# Shaping a nanobody against a T9SS sorting domain

The surface our nanobody covers is a face of β-strands and neighbouring loops, where valines and threonines lie among charged side chains. It belongs to a T9SS type A sorting domain-containing protein from a Flavobacteriales bacterium. Every structure here is modelled, and every verdict on binding is a prediction drawn from those models, with nothing measured.

The target sequence: MKRTLPHLLRSVSLLSLLAISAPAFSGSGECKTTANMNVQCSRASALLQIHVGNCKKIGKVVMQITDTQGRVLYREEGKAMTGELVRRLDKGVFPRGTHTLTVVAKDFAITQRFTIE

The starting nanobody: QVQLQESGGGLVQAGGSLRLSCAASGNIGIIIQIGWYRQAPGKERELVAGILAEGITLYADSVKGRFTISRDNAKNTVYLQMNSLKPEDTAVYYCAVDLFNDDSDDISYDYWGQGTQVTVSS

Folding the sequences together gives this model.
């Protein structure tokens, strides 16, 4: 078995491509390989929003959310054909508490804690 | 191909310590997660401790404060220091790694060691 499927979790993933236009880079040239990630977990929204940005195409990517005991609550494998990856997940499928979001691609890895209240 | 070899298991009295090692060989790529799992007879396999990408560590509640996971990237080896061992820690301990794969149709692979027995007597 090449991957663990989170059979106990139903991921109701609504893929919303928010077309945030990337700013035009004027003249400086070099892509830094450092990616960035923003996780928005508003009490006013039923959605957990994840935004990953990279100056190059992201390509193959693994995204997973684990609880504090290391159980994988959400896992997604795919390809991002631009330098942007946006996901909006149903917050209600996750228990309250601290979670860890891990995103791995060829050129970067980002791991970030966040809390569902 | 990746192979994982566990070592350091054995018989120990309650209150004692053991250090498990997991040496990885083969084409090690980018690690999504690496860690230690255990399985007692008749029970489901459970995570004991893990290291996520960028070094964040995770521990099962039952071992927090007693066990420490660490990694030596130069040796492709992960360690589990187990202190204050209890009879309920008795299990087969497995090293496992989840690797990002850029070279084929699959995006990731997971690999498991053969397991090493830890027995804690009272």

Numbering runs sequentially along each chain, without an antibody scheme. Each round makes a substitution in the current lead, the best design so far, beginning with this starting nanobody.

## Round 1: I56Q

The binder's Ile56, in CDR2, lies against the target's Thr100, Thr111 and Arg113. Is binding gained or reduced with I56Q?

Prediction: Neither; it is about unchanged. Gln56 hydrogen-bonds to Thr100 and still touches Arg113, but leaves Thr111. The binder's Ala53 loses a backbone hydrogen bond, while its Glu54 and Asp102 pick up contacts. Gains and losses seem to cancel, and Ile56 stays.

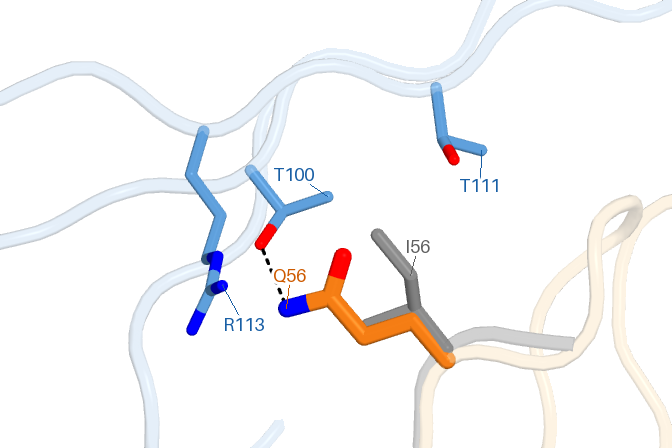
I56Q beside target Thr100, Thr111 and Arg113, with the old side chain in gray, the new one in orange and target residues in blue. Dashes in these pictures mark polar contacts in a single prediction; the description keeps to bonds found in a majority of the models.

## Round 2: F100K

In CDR3, the binder's Phe100 nestles among the target's Lys60, Val61, Val62, Val104, Ala105 and Lys106. Can the F100K variant out-bind the current lead?

Prediction: No, it falls far short. The model finds no reliable way to dock it. A likely reason is that lysine brings a positive charge into a largely nonpolar patch already flanked by two lysines.

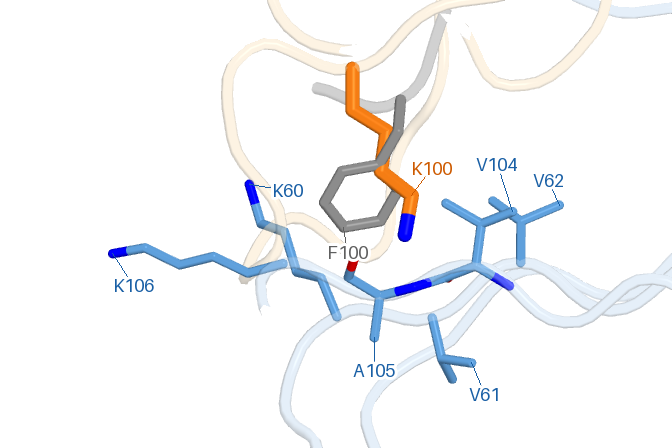
F100K overlaid on the earlier pose, among target Lys60, Val62, Val104 and Lys106.

## Round 3: S108N

The binder's Ser108, also in CDR3, hydrogen-bonds to the target's Arg75 and Glu77. Will S108N let the binder engage the target more strongly?

Prediction: No, much less strongly, and its placement becomes uncertain. Asparagine can also donate and accept hydrogen bonds, but its longer side chain may not fit where serine's small hydroxyl meets both partners.

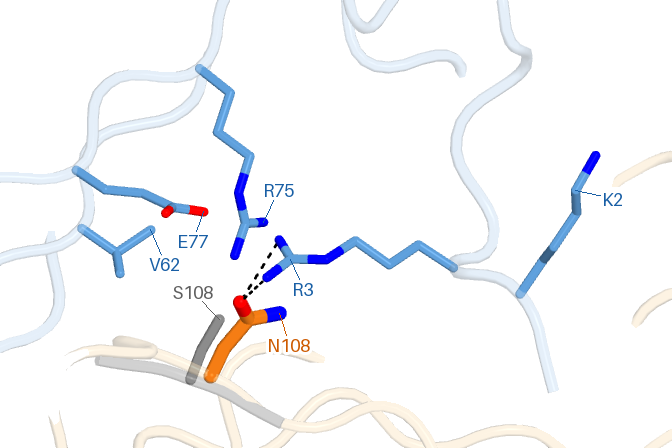
S108N with target Val62, Arg75 and Glu77.

## Round 4: I107L

Next door, the binder's Ile107 rests on the target's Lys60, Glu77 and Gly78. Does I107L make this binder stickier to the target?

Prediction: No, less sticky. Leu107 touches the same residues, but elsewhere the binder's Leu58 and Asp61 lose their packing against the target's Gly70 and Gln69. Moving the side chain's branch point may tilt the binder enough to loosen that other edge.

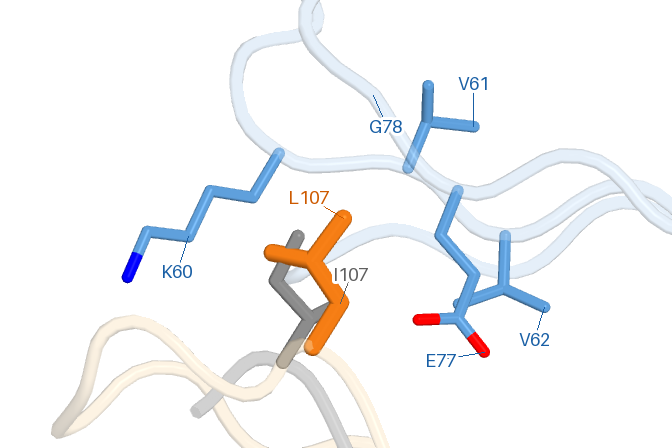
I107L against target Lys60, Glu77 and Gly78.

## Round 5: I32V

In CDR1, the binder's Ile32 sits on the target's Val62 and Val104. Is binding gained or reduced with I32V?

Prediction: Greatly reduced, with no dependable docking arrangement. Valine is only one carbon smaller, but that carbon may be needed to fill the space over the two target valines.

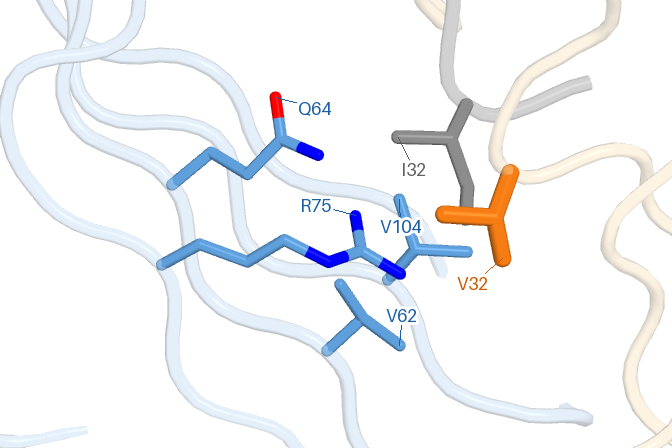
I32V near target Val62 and Val104.

## Round 6: I32T

The lead still has Ile32 on that valine pair. Threonine shares its branching next to the backbone and carries a hydroxyl. Can the I32T variant out-bind the current lead?

Prediction: No, it falls well short, and the model cannot place it with confidence. Threonine is as short as valine, and its hydroxyl would probably face nonpolar side chains that offer no hydrogen bond.

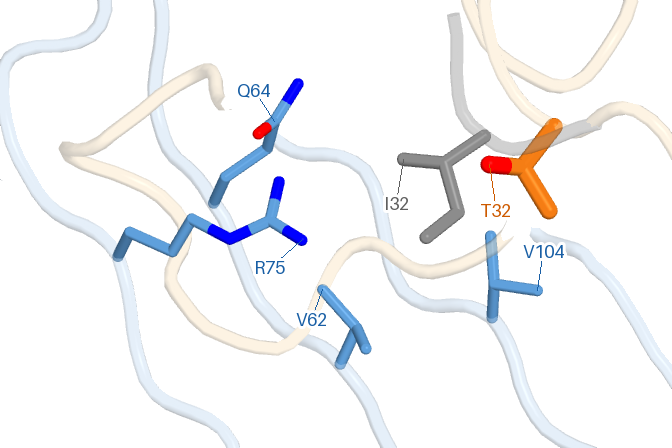
I32T overlaid on the earlier pose, near target Val62 and Val104.

## Round 7: I32L

Leucine matches the size and greasiness of the binder's Ile32, the partner of target Val62 and Val104. Will I32L let the binder engage the target more strongly?

Prediction: No, far less strongly, and again no convincing complex emerges. Taken together, these substitutions suggest that the spot needs both isoleucine's volume and its particular shape. Ile32 stays.

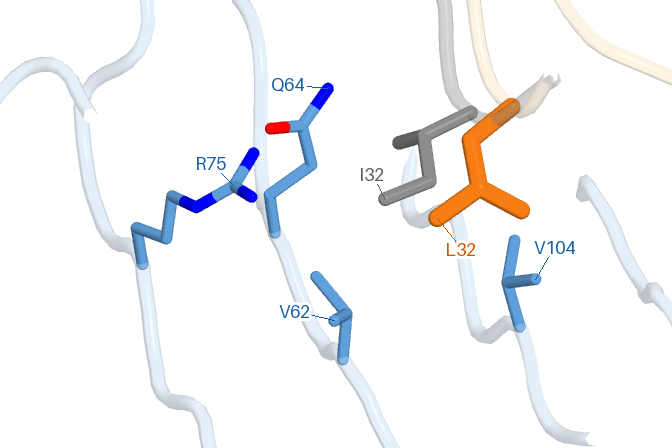
I32L overlaid on the earlier pose, with target Val62, Gln64 and Val104.

## Round 8: S108D

Back to the binder's Ser108, which bridges the target's Arg75 and Glu77. Does S108D, with its negative charge, make this binder stickier?

Prediction: No, much less sticky, with no trustworthy pose. Aspartate could attract Arg75, but it would also sit beside the negative Glu77. Like asparagine, it may simply be too large.

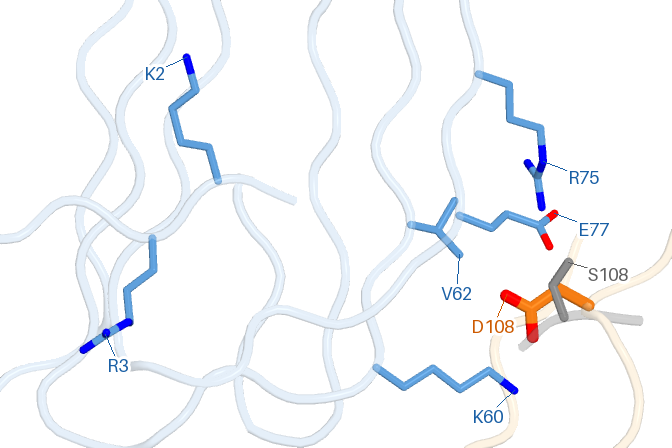
S108D near target Lys60, Arg75 and Glu77.

## Round 9: D110G

The binder's Asp110, late in CDR3, only grazes the target's Met1, Lys2 and Arg3. Is binding gained or reduced with D110G?

Prediction: Sharply reduced, and the docking becomes unreliable. Such faint contacts do not explain this. Glycine frees the backbone, so it may loosen the loop that presents the binder's Phe100, Ile107 and Ser108.

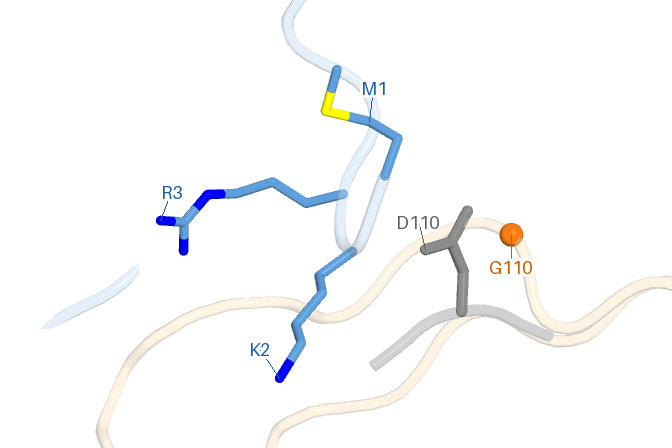
D110G overlaid on the earlier pose, near target Met1, Lys2 and Arg3.

## Round 10: L58K

The binder's Leu58, in CDR2, leans on Thr68 and Gly70 in a target loop. Can the L58K variant out-bind the current lead?

Prediction: Yes, it can. Lys58 keeps both contacts and adds hydrogen bonds to the target's Asp67 backbone and Thr100. The binder's Asp102 also gains a backbone hydrogen bond to target Lys60. Lysine probably suits this polar edge because its carbon chain can still pack while its tip reaches oxygen atoms. L58K is carried forward.

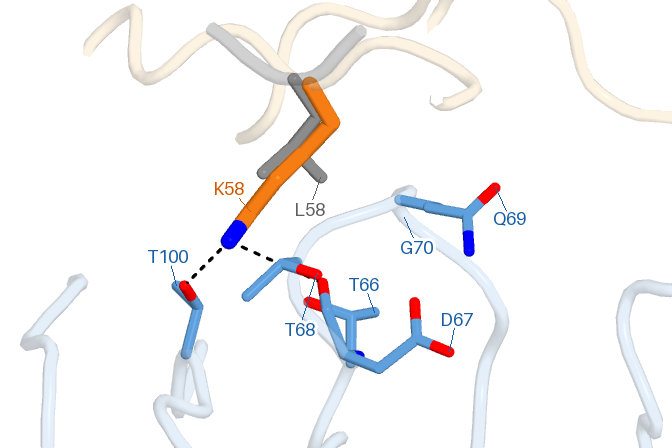
L58K with target Asp67, Thr68, Gly70 and Thr100.

## Round 11: A53Y

The binder's Ala53, in CDR2, uses its backbone to hydrogen-bond to the target's Thr111. Will A53Y let the binder engage the target more strongly?

Prediction: No, far less strongly, and the model settles on no clear pose. A backbone hydrogen bond requires a close approach, which probably leaves no room for tyrosine's ring.

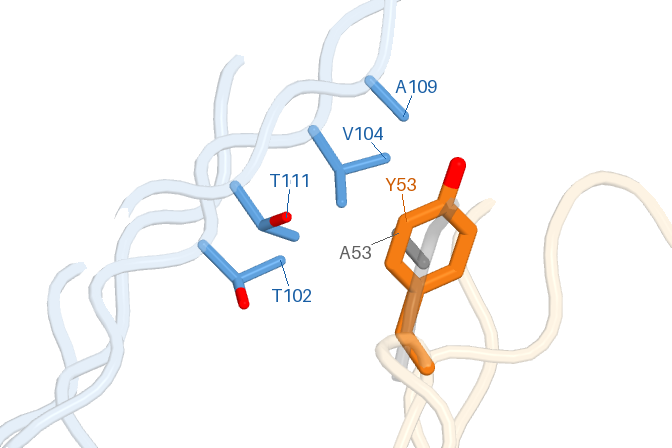
A53Y beside target Thr102, Val104, Ala109 and Thr111.

## Round 12: L52G

In the current lead, the binder's Leu52, in CDR2, touches the target's Thr100. Does L52G make this binder stickier?

Prediction: No, far less sticky, with its position on the target in doubt. Glycine removes the whole side chain and adds flexibility. The loss may have more to do with the shape of CDR2 than with that contact.

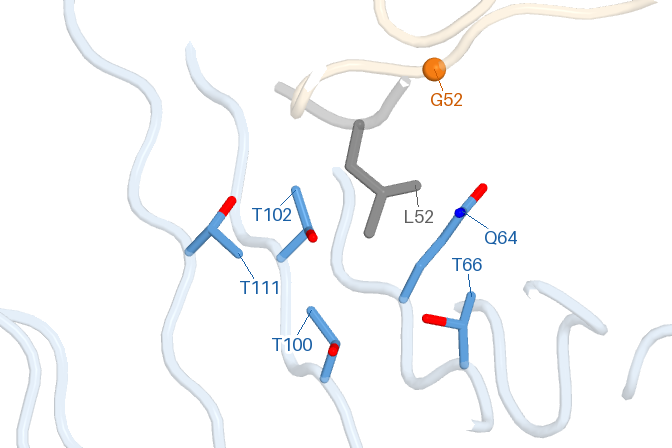
L52G near target Thr100, Thr102 and Thr111.

## Round 13: Y59D

The binder's Tyr59, at the end of CDR2, just brushes the target's Thr68 and Gln69. Is binding gained or reduced with Y59D?

Prediction: Neither; it stays about level. Asp59 is just as loosely involved with those residues, which probably explains why so large a chemical change matters so little. The lead keeps Tyr59.

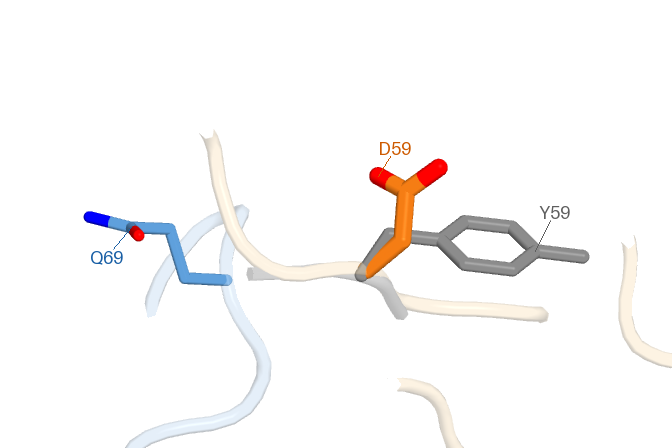
Y59D next to target Gln69.

## Round 14: I107V

The binder's Ile107 still lies across the target's Lys60, Glu77 and Gly78. Can the I107V variant out-bind the current lead?

Prediction: No, it falls far short, without a credible docked structure. Valine keeps the branching but loses reach, whereas leucine kept the volume and changed the branching. Both seem to matter here, and volume perhaps more.

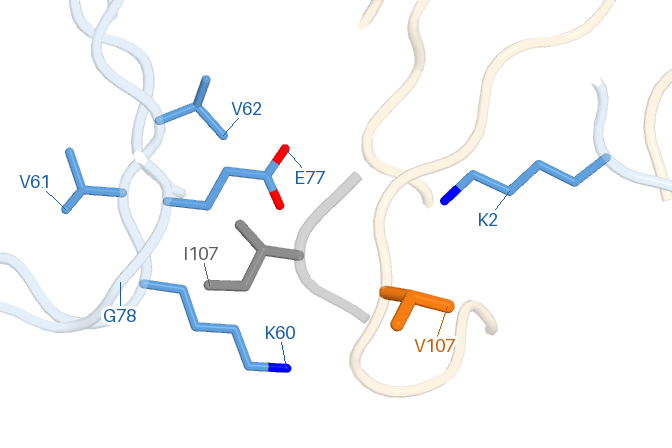
I107V overlaid on the earlier pose, with target Lys60, Glu77 and Gly78.

## Round 15: F100L

In the current lead, the binder's Phe100 contacts the target's Lys60, Val104, Ala105 and Lys106. Will F100L let the binder engage the target more strongly?

Prediction: Yes, more strongly. Leu100 sits against Lys60, Val61 and Ala105. The binder's Asn101 and Asp106 gain backbone hydrogen bonds to Lys60 as Asp102 loses its own. Its Ile107 now reaches target Lys79, while its Leu52 lets go of target Thr100.

Unlike lysine, leucine keeps this position nonpolar, and its smaller size may let CDR3 settle around Lys60. F100L joins L58K in the lead.

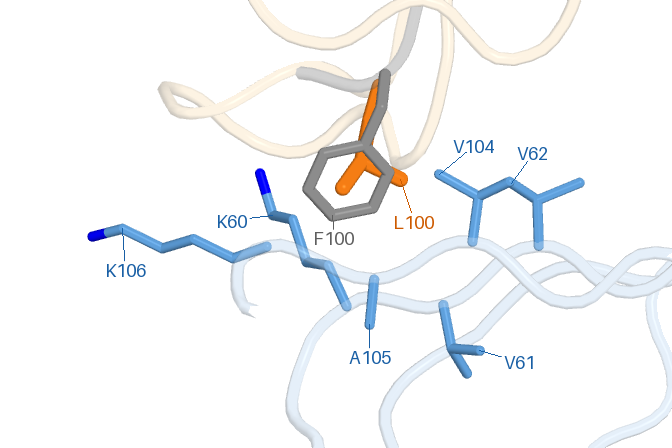
F100L among target Lys60, Val61, Val104, Ala105 and Lys106.

## Round 16: D110T

The binder's Asp110 now has no lasting contact with the target. Does D110T make this binder stickier?

Prediction: Yes, stickier. Thr110 makes no steady contact either, so the interface offers no direct explanation. Threonine restricts the backbone where glycine frees it, and it may help hold CDR3 in a useful shape. D110T is carried forward.

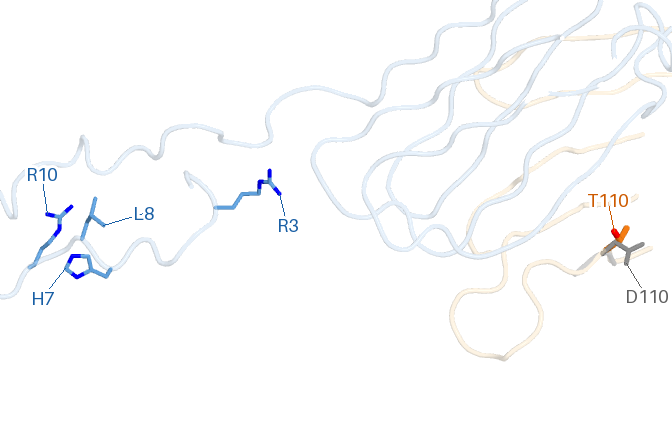
D110T with target Arg3, His7, Leu8 and Arg10.

## Round 17: S108W

The binder's Ser108 still hydrogen-bonds to the target's Arg75 and Glu77. Is binding gained or reduced with S108W?

Prediction: Heavily reduced, and no reliable complex forms in the model. Tryptophan's rings probably crowd the site. Amide, acid and aromatic replacements all fare badly, which points to a tight space suited to a small hydroxyl.

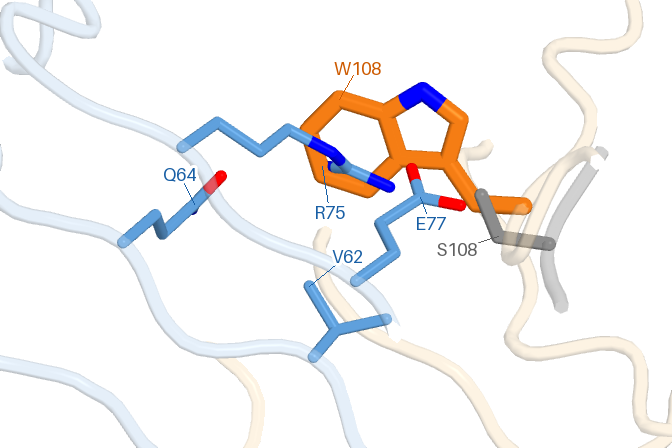
S108W overlaid on the earlier pose, near target Gln64, Arg75 and Glu77.

## What this target wants

The best design carries L58K, F100L and D110T. It is predicted to bind far better than the starting nanobody, and its interface is modelled with confidence.

Its sequence: QVQLQESGGGLVQAGGSLRLSCAASGNIGIIIQIGWYRQAPGKERELVAGILAEGITKYADSVKGRFTISRDNAKNTVYLQMNSLKPEDTAVYYCAVDLLNDDSDDISYTYWGQGTQVTVSS

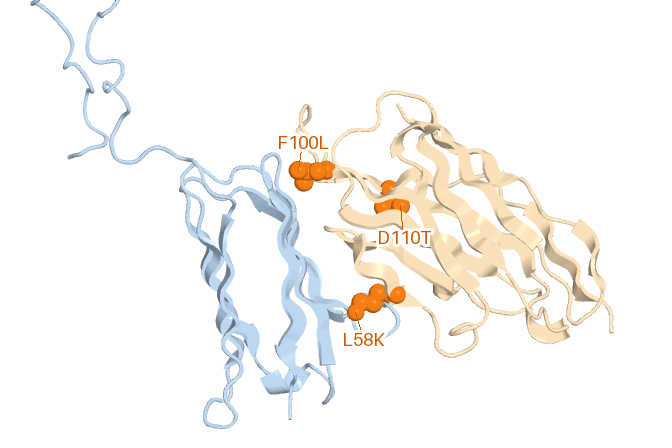
The final complex, with the target in pale blue, the binder in pale orange and the side chains that differ from the start as orange spheres.

The predictions favor closely fitted nonpolar side chains on the strands. The binder wants isoleucine at 32 over target Val62 and Val104, isoleucine at 107 across Lys60 and Glu77 to Lys79, and leucine at 100 against Lys60 and Ala105.

Around these, they favor well-placed polar groups: the binder's Ser108 between target Arg75 and Glu77, and its Lys58 reaching target Thr100. The final model also has CDR3 backbone hydrogen bonds to target Lys60, and salt bridges from the binder's Asp98 and Asp102 to target Arg75 and Lys106, though neither aspartate is varied here.

Binder positions 56 and 59 each tolerate the polar substitution tried, and 110 does best with threonine despite having no steady partner. The predictions argue against bulk at 53 or 108, positive charge at 100, glycine at 52 or 110, and even conservative replacements for the isoleucines at 32 and 107.